Designing a minibinder against a cyanobacterial GCN5 N-acetyltransferase

The target was N-acetyltransferase GCN5 from Cyanobacteriota, possibly a single domain of it: MYRNIDTLTDDQAIQLYELYQYEWWTKGRTLDDVRKMLIYSDYIFGICESHSQELVAFARAVSDHTYRAIVYDVIVAANHRHQGLGSLLIEQIVSHPEISQLECIQLFCLPEMIPFYQKFGFAKPETSLLVRQRVEKS

The starting design was a 92-residue minibinder: NVIEEFEEAFEEGEVDKKEFSRLMREAIRAIKEKVYGGELSQEDADELQALSERMKDIYEEGGFDVESLLDEDSPEGKAFKKILKRIKEILQ

Backbone model:
Amino acid sequence: MYRNIDTLTDDQAIQLYELYQYEWWTKGRTLDDVRKMLIYSDYIFGICESHSQELVAFARAVSDHTYRAIVYDVIVAANHRHQGLGSLLIEQIVSHPEISQLECIQLFCLPEMIPFYQKFGFAKPETSLLVRQRVEKS
Amino acid sequence: NVIEEFEEAFEEGEVDKKEFSRLMREAIRAIKEKVYGGELSQEDADELQALSERMKDIYEEGGFDVESLLDEDSPEGKAFKKILKRIKEILQ
Repeated sequence: MYRNIDTLTDDQAIQLYELYQYEWWTKGRTLDDVRKMLIYSDYIFGICESHSQELVAFARAVSDHTYRAIVYDVIVAANHRHQGLGSLLIEQIVSHPEISQLECIQLFCLPEMIPFYQKFGFAKPETSLLVRQRVEKS
Repeated sequence: NVIEEFEEAFEEGEVDKKEFSRLMREAIRAIKEKVYGGELSQEDADELQALSERMKDIYEEGGFDVESLLDEDSPEGKAFKKILKRIKEILQ
């Protein structure tokens, strides 16, 4: 039924672009920027439907390969939610032979998702996130 | 050319785990650039993608054991070598 993948075909990159349009925090990403993002993402975690090869779940990680990895863009397609696919993605990430040897794995999530990630050993840090937004030029 | 550098390192058999991992990452990035670049036929892009997946699978299934992959008599090393050769042919 479902198959784990660690790279995306270009068709699946297009499908990821479409998934991004349905999420409030990734809406507006262009296809060319998605392709560039995929090229520079150190690890890709995908789940596709075995018959259609449709991309139904996705995550990516960026790493210094020495100290840490940060996980971005954990997405499960709406019509495939509540079937354990999010847990499958996180299990692949935390058990990855190279990532699991780093000092830590980091991610950002909405507060209501904290209990979900805590099941996999994530915890709230003692430090805070600071964000500097790009200054718009006119 | 990173594929040629990887092939030479593989043939010489004198590369440590960190350098092998770097070459793997750079090879995967080069493959992605070609797959997403639109210059290849769909068939060549699909084959290149499948080869990159197989290359990663061999490395991961072997426990990231570079010495086994560099052993010219090992089945894993022979398979990996054939994959690199085919990737090079598609890219050139």

All structures and binding outcomes described here were predicted by computer rather than measured.

Round 1 introduced Y36W and Y59S into the starting design, the first template, and was predicted to be strongly deleterious. Y36, in binder helix 2, had hydrogen-bonded to the backbone of target L8 and nestled against target D10, R35, L38 and I39. Y59, in helix 3, had only grazed target E98. The variant could not be placed reliably on the target. Tryptophan is bulkier and lacks the hydroxyl, which may have mattered, but neither substitution was tested alone.

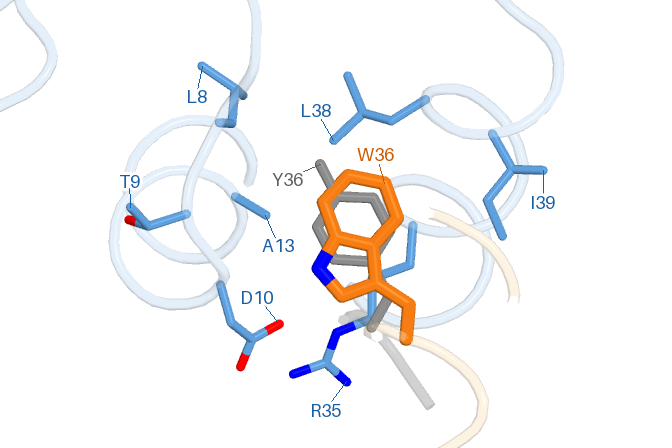
Y36W near target L8, D10, R35, L38 and I39, with the old side chain gray, the new one orange and target residues blue. Each close-up shows one of several predicted models, with close polar atoms joined by dashes; the description keeps to bonds found in a majority of the models.

In round 2, Y36V with D57E was predicted to be strongly deleterious. Again no dependable binding geometry emerged. D57, in helix 3, had made no stable target contact, so suspicion fell on valine, which has neither tyrosine's reach nor its hydrogen-bonding group.

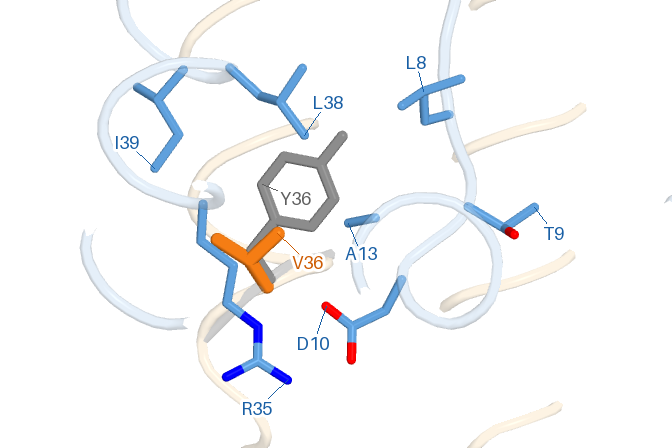
Y36V overlaid on the template's pose, near target L8, R35, L38 and I39.

Round 3 tested E53Q in helix 3, with a neutral prediction. The glutamate had hydrogen-bonded to target T7 while lying near the like charge of target D6. Glutamine removed that repulsion and bonded to D6 instead, apparently an even trade.

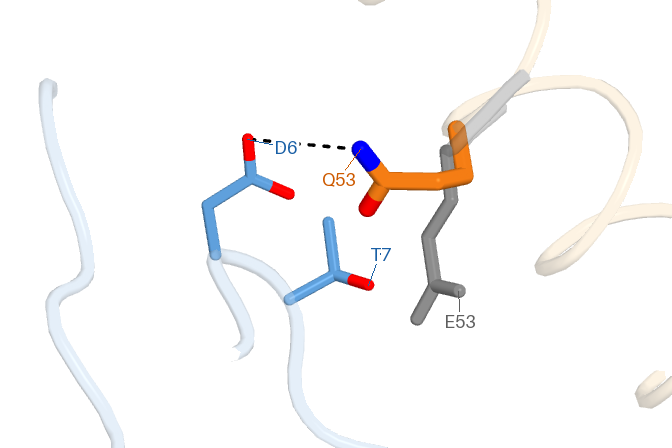
E53Q beside target D6 and T7.

Round 4 combined S21N, E33D and E53Q and was predicted to be highly deleterious. The binding mode became uncertain. In helix 2, S21 had brushed target E98 and E33 had rested on target I39. Since E53Q alone had been tolerated, the helix 2 changes were the likelier cause.

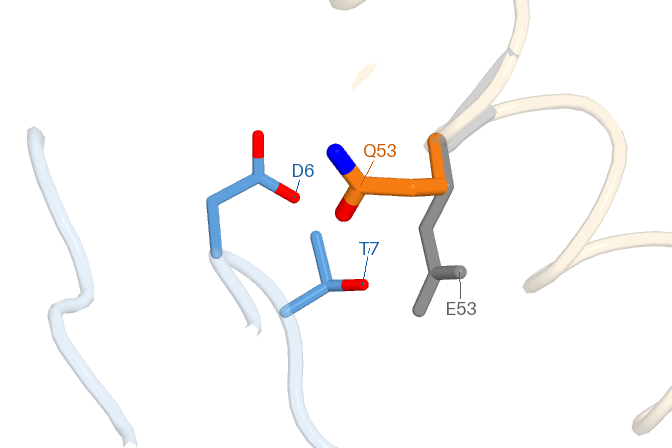
E53Q overlaid on the template's pose, beside target D6 and T7.

In round 5, V35I and E60Y were predicted to be beneficial and entered the template. In helix 2, V35 had scarcely reached target D10, whereas isoleucine lay against target T9. In helix 3, E60 had sat near the negative target D6. Tyrosine instead covered target loop residues H96 and P97 and neighboring E98, hydrogen-bonding to the last. Replacing a repelled charge with a ring that buries surface plausibly helped, although the two substitutions were not separated.

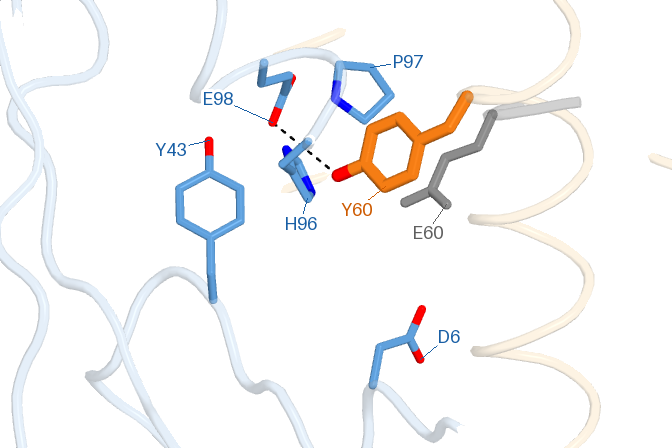
E60Y with target D6, H96, P97 and E98.

Round 6 made E53R, which was predicted to be beneficial and was retained. In this template, E53 had formed a salt bridge with target R3 and touched target I5, but remained close to the acidic D6. Arginine formed a salt bridge with D6 instead. Turning repulsion into attraction may explain why it achieved more than glutamine had.

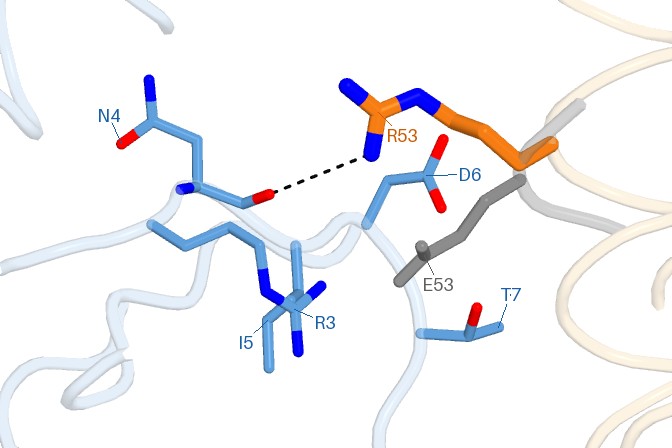
E53R with target R3, I5 and D6.

For round 7, the combination of R25F, Y36W and F64L was predicted to be strongly deleterious. No credible complex was obtained. R25, in helix 2, had hydrogen-bonded to target H65, which a phenylalanine side chain cannot do, and the binder's loop residue F64 had lain on target P97 and E98. Y36 was also replaced, so no single cause could be assigned.

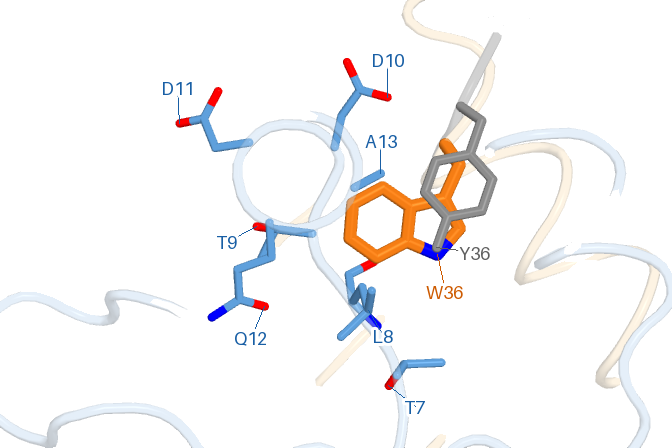
Y36W overlaid on the template's pose, near target L8, D10 and A13.

Round 8 tested K56Q in helix 3, and the prediction was strongly deleterious. Lysine had formed a salt bridge with target D6, while glutamine hardly reached D6 or T7. Binder K32 and Y60 also lost contacts. In this template, the uncharged side chain seemed unable to replace lysine's hold on the target loop.

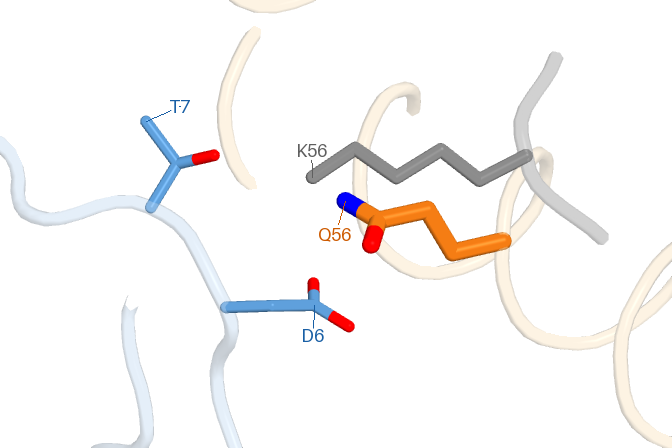
K56Q beside target D6 and T7.

R25P and Q49S, in round 9, were predicted to be severely deleterious. The variant had no well-defined position on the target. Proline could have distorted helix 2 besides giving up the bond to target H65. In helix 3, serine may have been too short to preserve Q49's packing and backbone hydrogen bond at target T7.

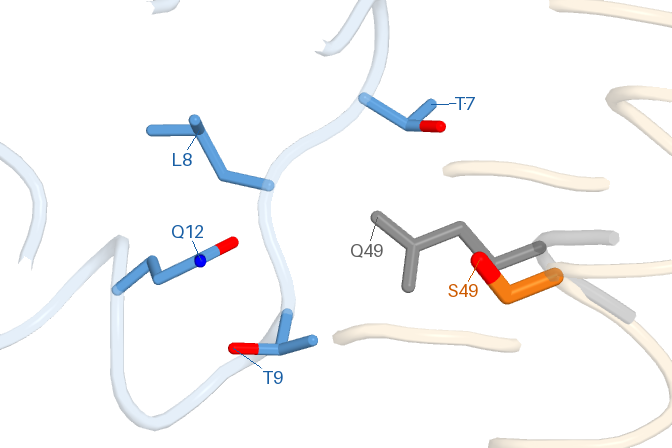
Q49S overlaid on the template's pose, near target T7 and T9.

Round 10 paired Q42K with Q49T, both in helix 3. The pair was predicted to be beneficial and became part of the template. Q42 had only skimmed target D11, whereas lysine formed a salt bridge with it. T49 gave up the hydrogen bond to target T7 but fitted against both T7 and T9, as suits a compact, branched side chain. Either could have supplied the gain, which came even though binder R53 lost its salt bridge to D6.

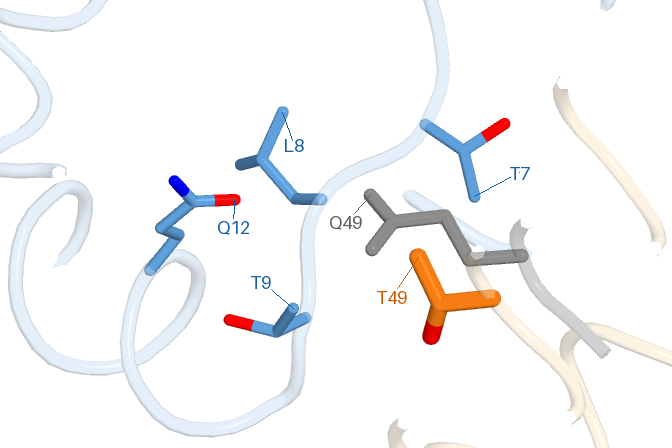
Q49T near target T7 and T9.

In round 11, K56E was predicted to be deleterious. K56 now hydrogen-bonded to target T7 and the backbone of target D6. Glutamate lost these bonds and pressed a negative charge against D6, a likely source of repulsion.

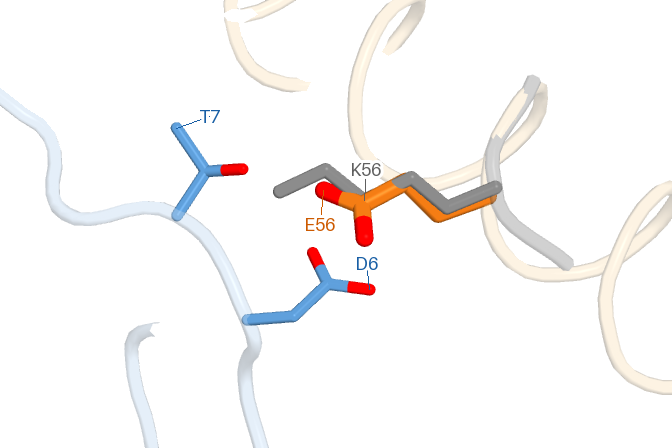
K56E beside target D6 and T7.

Round 12 introduced K32M and Y60V, with a deleterious prediction. From helix 2, K32 had donated hydrogen bonds to the backbone of target L38, I39 and S41, where exposed carbonyls at a helix end would suit an amino group. Methionine kept only the packing on I39. V60 still touched target P97 but lost H96 and E98. Both losses probably contributed.

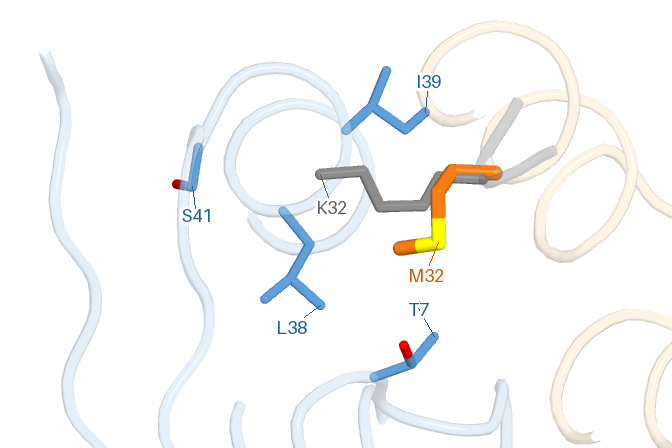
K32M near target L38, I39 and S41.

The round 13 set, E33I, A50E and R53N, was predicted to be neutral and was not kept. I33 lay on target I39 much as glutamate had, and position 50 in helix 3 went from no stable contact to grazing target R3. N53 gave up arginine's contacts with target I5 and Q12, but escaped the like charge of R3 and bonded to the backbone of D6 and T7.

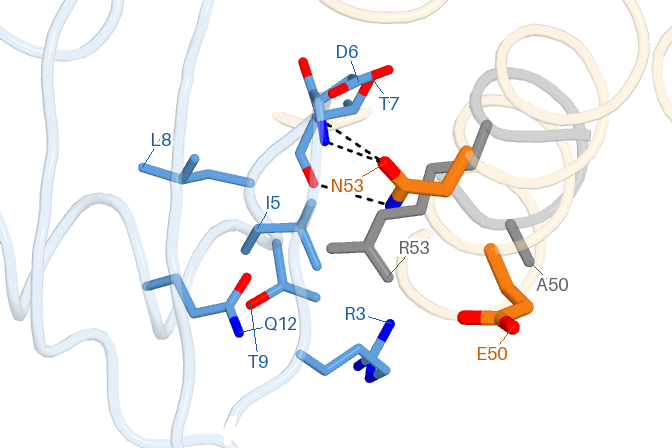
R53N and A50E near target R3, I5, D6, T7 and Q12.

In round 14, A9V with T49E was predicted to be deleterious. Position 9, in binder helix 1, stayed clear of the target. Glutamate added a hydrogen bond to target T7 and a contact with L8, but nearby binder R53 lost its hold on target I5 and T7. The longer side chain may have gained contacts at its neighbor's expense.

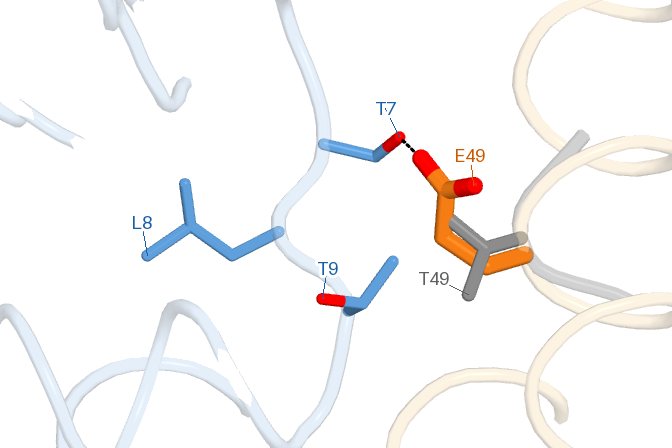
T49E beside target T7, L8 and T9.

Round 15 combined Y36Q and R53H and was predicted to be strongly deleterious. Q36 preserved the backbone bond to target L8 and still touched R35 and I39, but lost D10, A13 and L38. H53 exchanged arginine's contacts for a hydrogen bond and packing with target D6. The result suggested that the ring at position 36 mattered beyond its hydrogen bond, although histidine may have shared the blame.

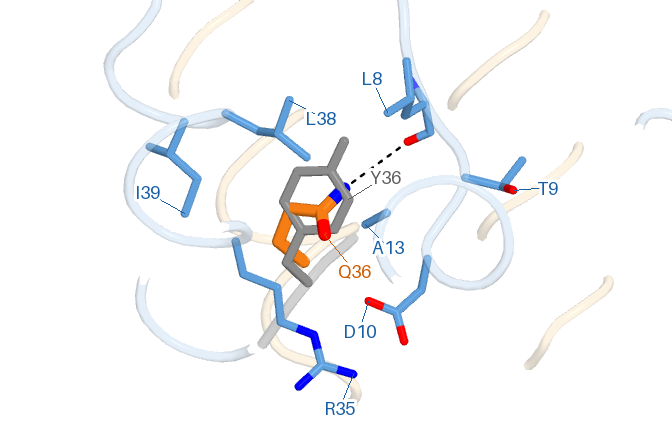
Y36Q among target L8, D10, A13, R35, L38 and I39.

Tested alone in round 16, R53N was predicted to be neutral, and arginine stayed. Asparagine again bonded to the backbone of target D6 and T7, while binder S52 engaged T7. These gains apparently offset the lost contacts with I5 and Q12, so a positive charge seemed dispensable here in this template.

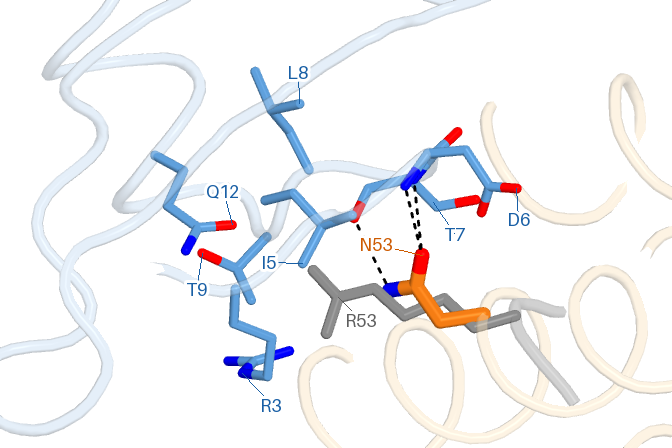
R53N near target I5, D6, T7 and Q12.

Round 17 brought together S21K, I35T and K56A, and the prediction was markedly deleterious. K21, like serine, only brushed target E98, and position 35 remained marginal to the interface. Alanine could not make lysine's hydrogen bonds to target D6 and T7. This was the clearest loss, though it was not isolated.

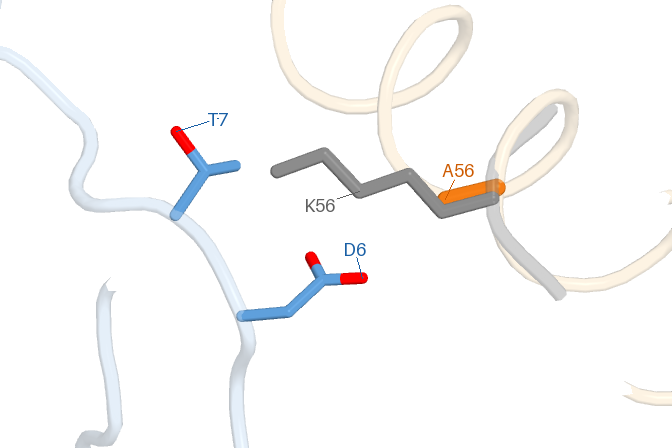
K56A beside target D6 and T7.

In round 18, K56Q, E61R and F64M were predicted to be beneficial and were carried forward. Unlike in round 8, Q56 hydrogen-bonded to both target D6 and T7 and lay against D6. Position 61, in helix 3, made no stable contact before or after, and M64 covered target P97 and E98 as phenylalanine had. Binder S21 and R25 gained a hydrogen bond and a salt bridge, respectively, with E98. The credit could not be divided, but glutamine's value appeared to depend on its surroundings.

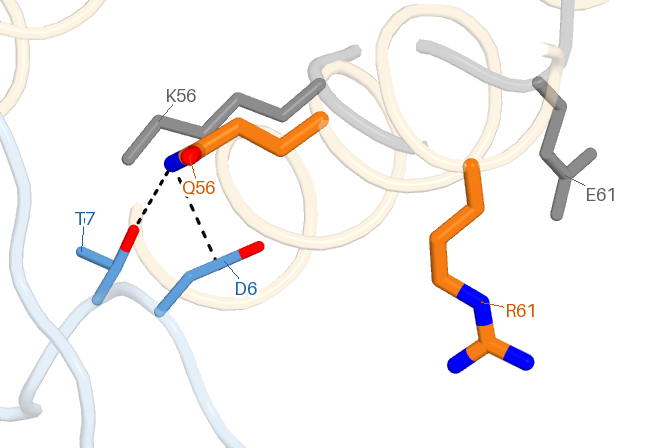
K56Q and E61R, with target D6 and T7.

Round 19 tested I35Y, which was predicted to be strongly deleterious. Isoleucine had lightly touched target T7, L8 and D10. Tyrosine settled against T7, while binder S52 lost its hydrogen bond and packing there. The larger ring may have crowded the site, although the contacts hardly explained so large an effect.

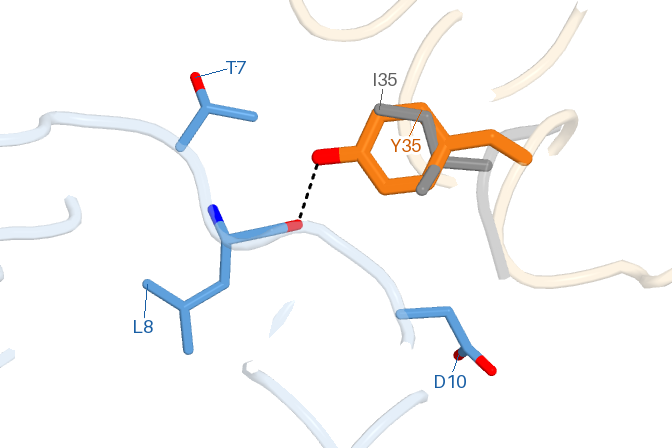
I35Y near target T7, L8 and D10.

The best design was that of round 18, carrying V35I, Q42K, Q49T, E53R, K56Q, E60Y, E61R and F64M. It had a confidently modelled interface and was predicted to bind far better than the starting design: NVIEEFEEAFEEGEVDKKEFSRLMREAIRAIKEKIYGGELSKEDADELTALSRRMQDIYYRGGMDVESLLDEDSPEGKAFKKILKRIKEILQ

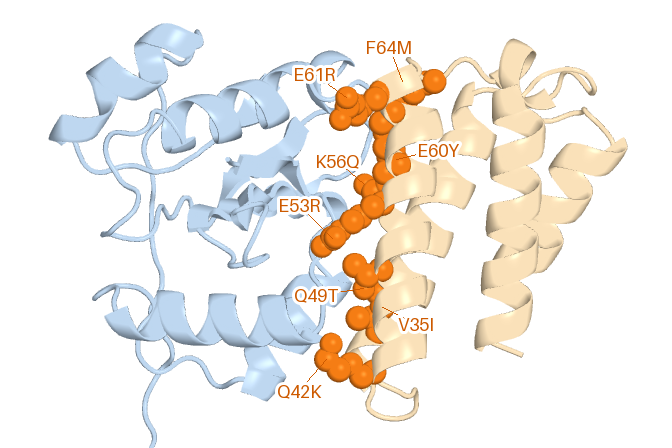
The final complex, with the target pale blue, the binder pale orange and side chains that differ from the start as orange spheres.

For this target, the predictions favored a helix 2 with tyrosine at position 36, bonding to the backbone of target L8 and lying against R35, L38 and I39, and lysine at 32 to meet the backbone around L38 and S41. Helix 3 was best served by lysine at 42 facing target D11, a compact threonine at 49, and hydrogen-bond donors along the D6 and T7 loop: arginine or asparagine at 53, and lysine or, in the right setting, glutamine at 56. Around target P97 and E98, the favored residues were tyrosine at 60, a sizeable nonpolar side chain at 64 and arginine at 25. The predictions argued against acidic side chains near target D6, a bulky ring at binder position 35 and replacement of binder Y36, although that residue was only ever changed alongside others.